Minibinder variants against a Trm112 family protein

The starting design was a helical minibinder of 90 residues, modelled against a Trm112 family protein from Actinomycetes.

Target sequence: MTTPDLGAGDAQWVRDALRCPVTRTPLREGTGPDGEPELHNTSPDEPLAYPVRNGVPVLLPDEARPLG

Starting binder: FAAMAYLQRLTQTTLQRTAGNPKFALDVLTIIFEEFAKLLSSKKAKRRVKRMMIREAKRAAKNNKKFAKNVKPSDLRDFERALKRIVKNN

Folding the sequences together gives this model.
């Protein structure tokens, strides 16, 4: 997979390329229990949700919510 | 919203929200950079992101009281070395 130059486009491809710092798995967009945006990892073993604040993901294990 | 600006904001937010534990903050950023660098197509792009993250960590050590109080010089040195190694290896 080839990503564009950092100066070429919008941030969407960067968001798609981010990985969970705990499981190193891809992140997918989701909605939290309060209706707020989150990023959910795709780990079958340790599913986690990270908050999104002001359009920026907070990829901190201490801020993550277990998904199940 | 430009890709570099997004990464810069993510870096700043990470450092700010974990200012009480700078080693933890820097370790998280190292993981984020490592996974992201695998997907970048050029070493020039990798170095650009690396330099930004190092700059933001040093700015936090200078300008964020809580981060500055808790960070060790070895934490910043180890962070810089780790990011440089990631660029070399990817």

Nothing here was measured: the structures were predicted, and every effect on binding reflects a model's assessment of the interface.

The binder sat mainly on its first two helices. Along helix 1, A3, Y6, L7 and L10 covered a largely nonpolar target patch including W13, V14, L18 and P57, while R17 formed a salt bridge with target E63. Helix 2 ran from target P61 and D62, past P21 and R24, to W13 and A17. Helix 3 rested against target L6. This design was the first reference, and a mutant replaced the reference only by outperforming it.

The first mutant carried Y6→W in helix 1, where the tyrosine lay against target A11, V14, R15 and P57. Predicted binding was weaker, and the edit was dropped. The model could not place the mutant with confidence, so the idea that the larger indole ring fitted poorly remained an inference.

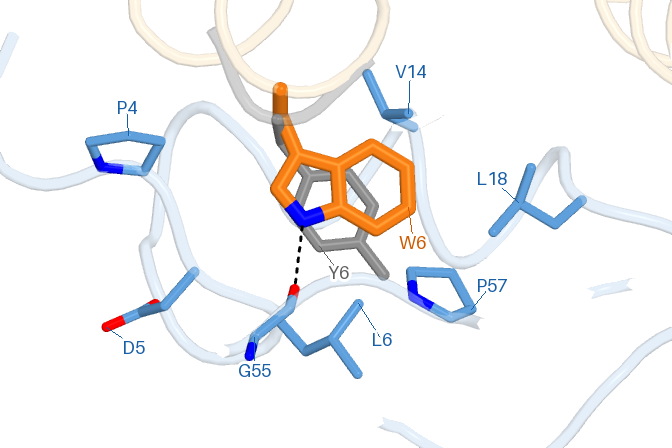
Binder Y6→W near target V14, L18, G55 and P57, with the old side chain gray, the new one orange and target residues blue. Dashes in these pictures mark polar contacts in a single prediction; the text goes by what most predictions agree on, which may be fewer bonds.

The next mutant combined A3→G and Y6→A in helix 1 with L39→K in helix 2. A3 had touched target W13, Y6 had filled the site around target V14, and L39 had met target A17 and made a backbone hydrogen bond to target T3. The combination was far less likely to bind, by the model, and was set aside. No reliable pose emerged. Removing an aromatic ring and adding a helix-loosening glycine could both have hurt, but the three effects could not be separated.

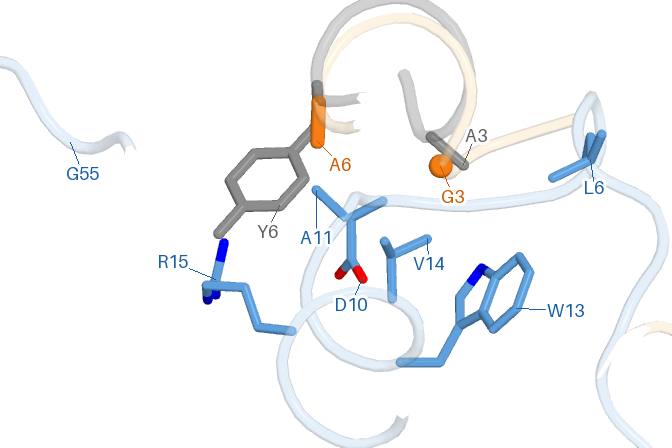
Binder Y6→A and A3→G, laid onto the reference pose, near target A11, W13, V14 and R15.

R9→L changed a helix 1 arginine that leaned on target V56 and donated a hydrogen bond to the backbone of target N54. The mutant outperformed the reference in silico and replaced it. Leucine gave up the hydrogen bond but stayed against the valine, a natural nonpolar partner. Binder A3 also gained contact with target G9 and D10, including a backbone hydrogen bond to the glycine, so the benefit may have come partly from that neighbouring loop.

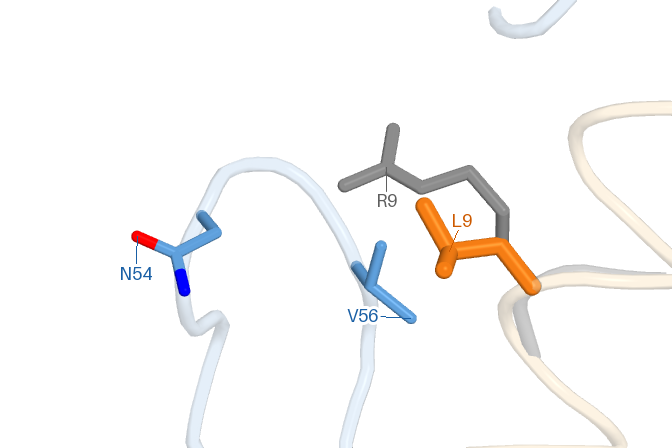
Binder R9→L beside target N54 and V56.

At the end of helix 2, L39→R replaced a leucine that now touched only target A17. Predicted binding was about the same, so leucine stayed. Arginine kept that contact and reached target R19, where the extra packing may have been offset by repulsion between two positive charges. Binder Y6 also lost a hydrogen bond to the backbone of target G55.

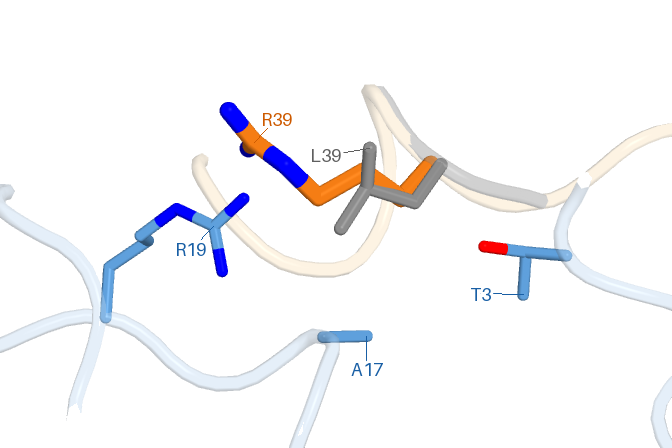
Binder L39→R with target T3, A17 and R19.

Y6→W was then made in the L9 background. Here the tyrosine contacted target A11, V14, R15 and P57, and hydrogen bonded to target R15 and the G55 backbone. The mutant underperformed badly in silico and was discarded. Its placement was again uncertain. Tryptophan is bulkier and lacks the hydroxyl, so it probably could not reproduce the tyrosine's fit.

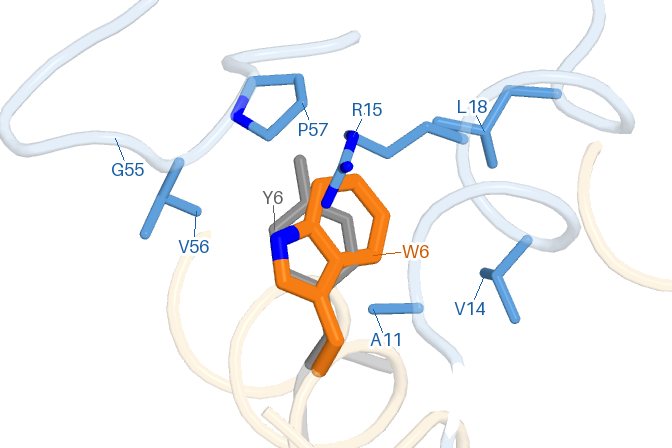
Binder Y6→W among target A11, V14, R15, G55 and P57.

E35→Y altered a helix 2 glutamate that lay along target R19 and R24 and formed a salt bridge with the latter. Predicted binding was much weaker, and glutamate was retained. The model gave no dependable pose. A plausible reason was that a bulky neutral ring suited this pair of arginines less well than a flexible acid.

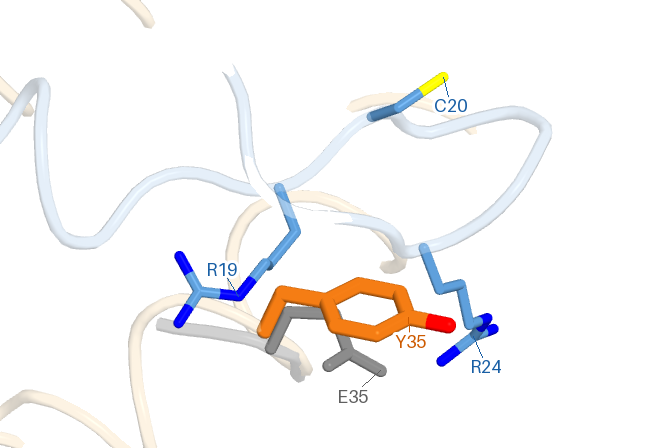
Binder E35→Y, laid onto the reference pose, beside target R19, C20 and R24.

A3→R, L9→Y and E35→Q came together. A3 had nestled against target G9, D10 and W13, L9 against target V56, and E35 against target R19 and R24. By the model, this mutant was much less likely to bind, and none of its edits was kept. Its contacts could not be read reliably. Crowding along helix 1 and loss of the salt bridge were both possible causes, and neither was isolated.

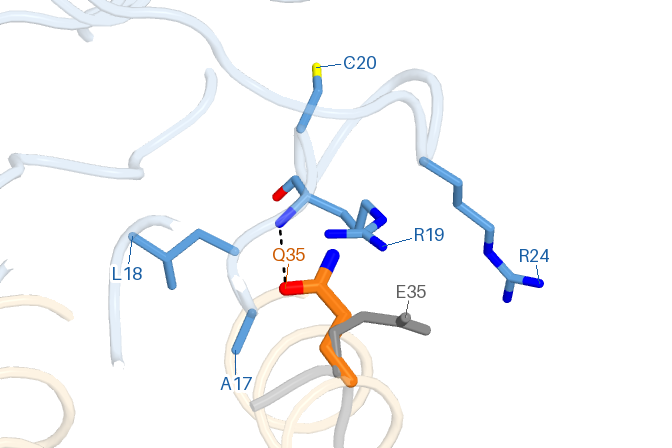
Binder E35→Q near target A17, R19 and R24.

T18→G removed the side chain of a helix 1 threonine that rested on target L60. Predicted binding was stronger, and this became the reference. Glycine only grazed the leucine, but binder T14 now made contact with it. Taking away a branched side chain may have let this end of the helix settle differently against the target.

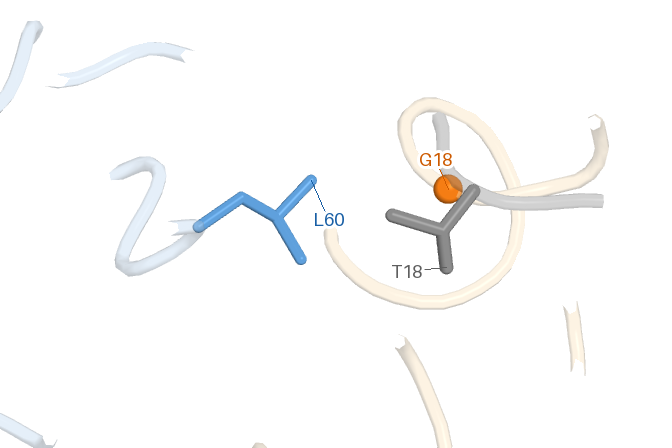
Binder T18→G next to target L60.

L39→R was tried in the G18 background, where the leucine touched target A17 and had a backbone hydrogen bond to target T3. This time the mutant outperformed the reference in silico and was carried forward. Arginine again met target A17 and R19, despite the like charge. Binder L40 gained contact with target W13, while binder I31 lost target R24. With the arginine's own contacts the same as in its earlier trial, they did not explain the different outcome.

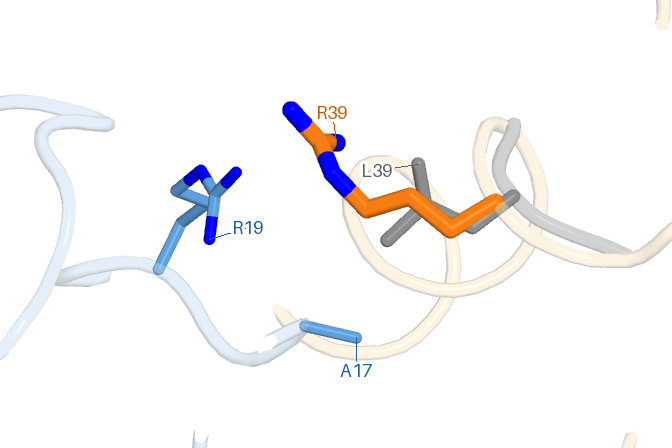
Binder L39→R beside target A17 and R19.

A3→E put an acid in place of a helix 1 alanine that was surrounded by target L6, G9, D10 and W13 and shared a backbone hydrogen bond with that glycine. The model judged the mutant less likely to bind, so alanine stayed. Glutamate touched only target D10 and V14. Binder F1 lost its hold on target A11, and binder Y6 traded target P57 for L18. The site seemed too tight for a long side chain, and the nearby aspartate may have added repulsion.

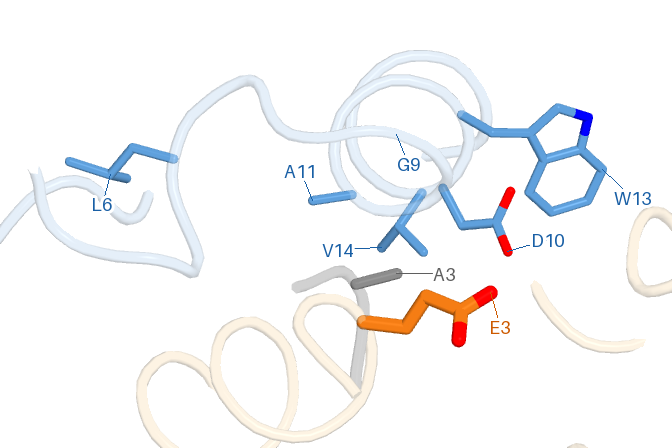
Binder A3→E among target L6, G9, D10, W13 and V14.

A3→K placed the opposite charge in that same enclosure of target L6, G9, D10 and W13. Predicted binding was far weaker, and the reference stood. Lysine lay against target W13 and V14, binder F1 again lost its backbone hydrogen bond to target A11, and binder L40 parted from target L6. Since both charges did poorly, size looked like the shared problem.

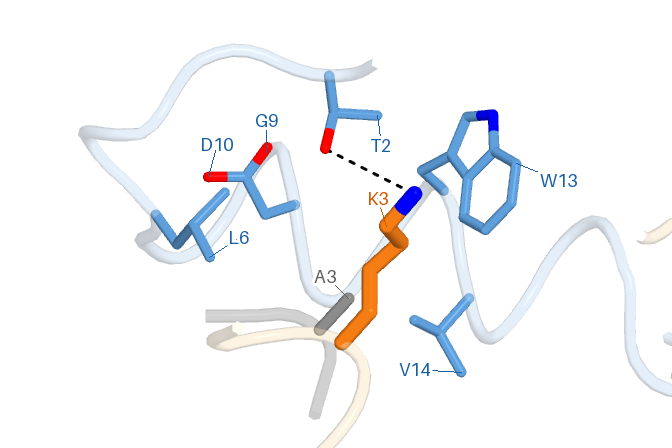
Binder A3→K near target G9, D10, W13 and V14.

Another mutant joined L9→R in helix 1 with F24→Q and F36→V in helix 2. L9 had touched target V56, F24 had touched target P61, and F36 had spanned target L6, W13, V14 and A17. It was more likely to bind, by the model, and became the reference. R9 recovered its hydrogen bond to the backbone of target N54. Q24 kept the proline contact and hydrogen bonded to both the backbone and side chain of target D62, as an amide can and a phenyl ring cannot. The smaller V36 touched only target W13.

Elsewhere, binder V28, I31 and I32 gained contacts with target L59, R24 and L18, respectively, while binder A3 let go of target G9. Helix 2 may have seated better, but no single edit could take the credit, particularly as leucine had earlier beaten arginine at position 9.

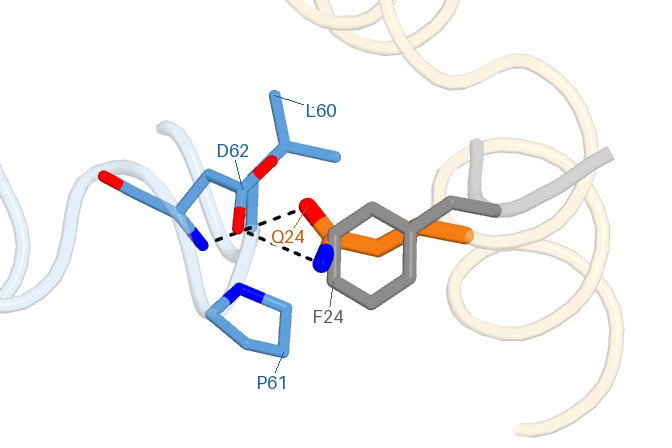
Binder F24→Q with target L60, P61 and D62.

F1→S, Y6→F and D75→Y were made together. F1, at the binder's N terminus, had shared a backbone hydrogen bond with target A11, Y6 had contacted target A11, V14, R15 and V56, and D75 in helix 5 had no lasting contact with the target. Performance in silico was essentially level, and the edits were not kept. S1 hydrogen bonded to the backbone of target L6, F6 occupied much the same site with target P57 replacing V56, and Y75 stayed out of the interface. This suggested that the ring at position 6 mattered more than its hydroxyl, though the other edits could have masked a cost.

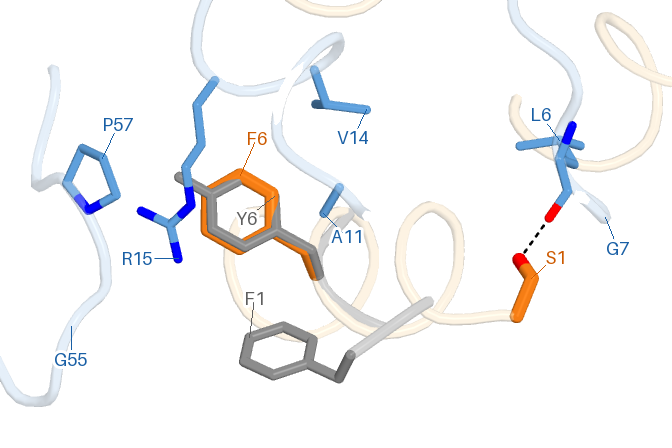
Binder Y6→F and F1→S near target L6, A11, V14, R15 and P57.

A3→L enlarged the alanine, which in this reference touched only target W13. The mutant underperformed in silico and was dropped. Leucine added target D10, and binder I32 gained target L59, but binder Y6, L10 and L40 lost target R15, L18 and L6, respectively. Even uncharged bulk appeared to disturb the surrounding fit.

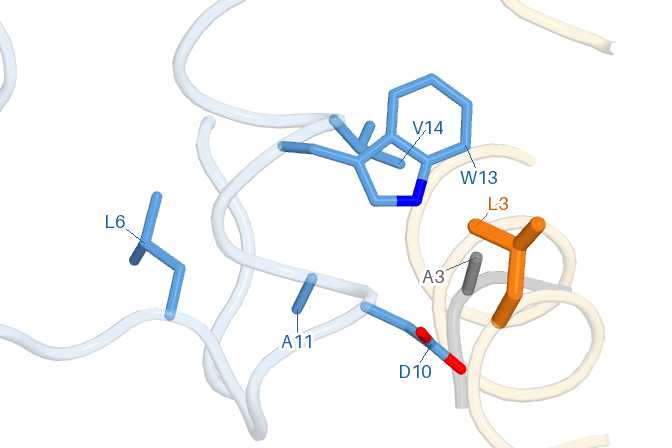
Binder A3→L beside target L6, D10 and W13.

R39→L reverted the helix 2 arginine, which lay against target W13 and A17 and near the positive charge of target R19. Predicted binding hardly changed, so arginine remained. Leucine touched only target W13, and relief from repulsion may have balanced the lost contact.

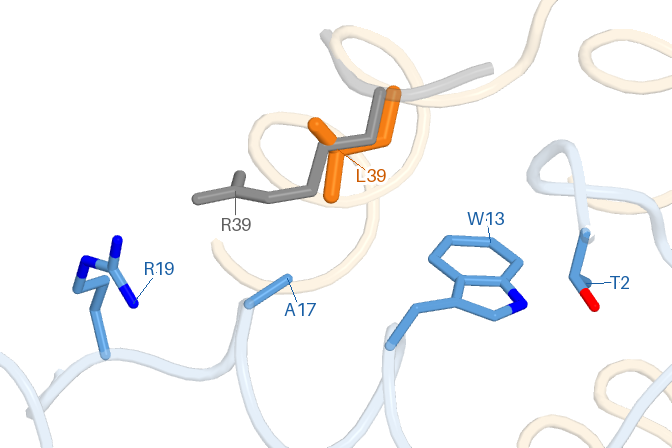
Binder R39→L with target W13, A17 and R19.

R39→K kept the positive charge where arginine met target W13 and A17. The model found this mutant about as likely to bind, leaving the reference in place. Lysine held both contacts without coming close to target R19, consistent with a tolerant position at the edge of the interface.

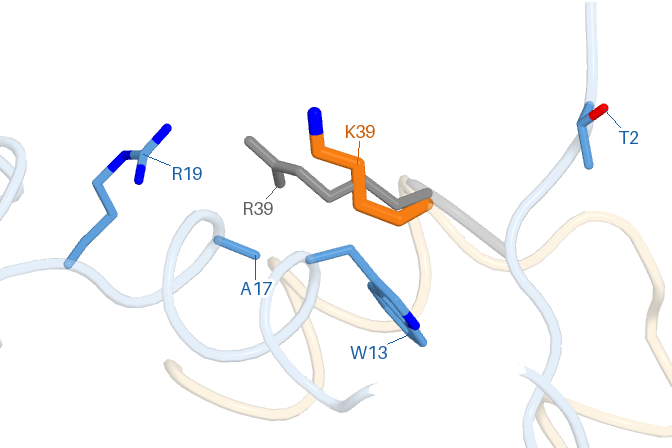
Binder R39→K with target W13, A17 and R19.

The best design overall was the mutant made by L9→R, F24→Q and F36→V. With position 9 back at arginine, it differed from the start by T18→G, F24→Q, F36→V and L39→R. Its predicted binding was far stronger than the starting design's, and its interface was modelled with confidence.

Final binder: FAAMAYLQRLTQTTLQRGAGNPKQALDVLTIIFEEVAKRLSSKKAKRRVKRMMIREAKRAAKNNKKFAKNVKPSDLRDFERALKRIVKNN

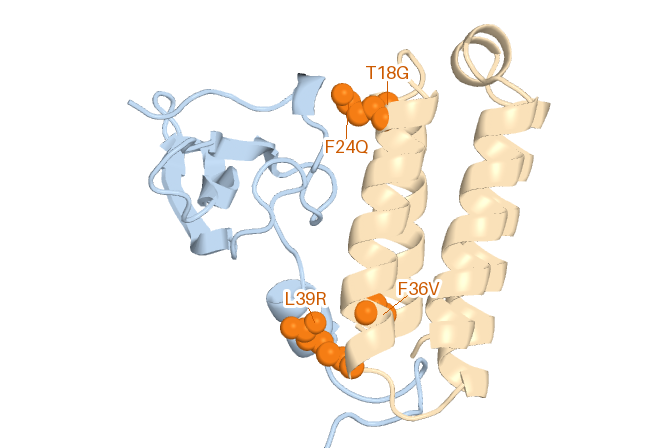
The whole final complex, with the target pale blue, the binder pale orange and side chains that differ from the start as orange spheres.

Taken together, the predictions favored a binder that covered the target's nonpolar surface with two closely fitted helices. On helix 1, Y6, L7 and L10 carried the contact with target V14, L18, V56 and P57, supported by R17 pairing with target E63. Position 3 did best as alanine, and position 6 as tyrosine or possibly phenylalanine. Either leucine or arginine at position 9 could cover target V56, and glycine was preferred to threonine at position 18.

On helix 2, the favored pattern was nonpolar V28, I31 and I32 over target L18, P21, L59 and L60, with glutamate at position 35 near target R19. Glutamine at 24, facing target D62, and valine at 36, facing target W13, were supported only as part of a combination. Position 39 accepted leucine, arginine or lysine, while binder L40 and helix 3 enclosed target L6. The predictions argued against larger side chains at position 3, whatever their charge, against tryptophan at position 6, and against exchanging the acid at position 35 for tyrosine.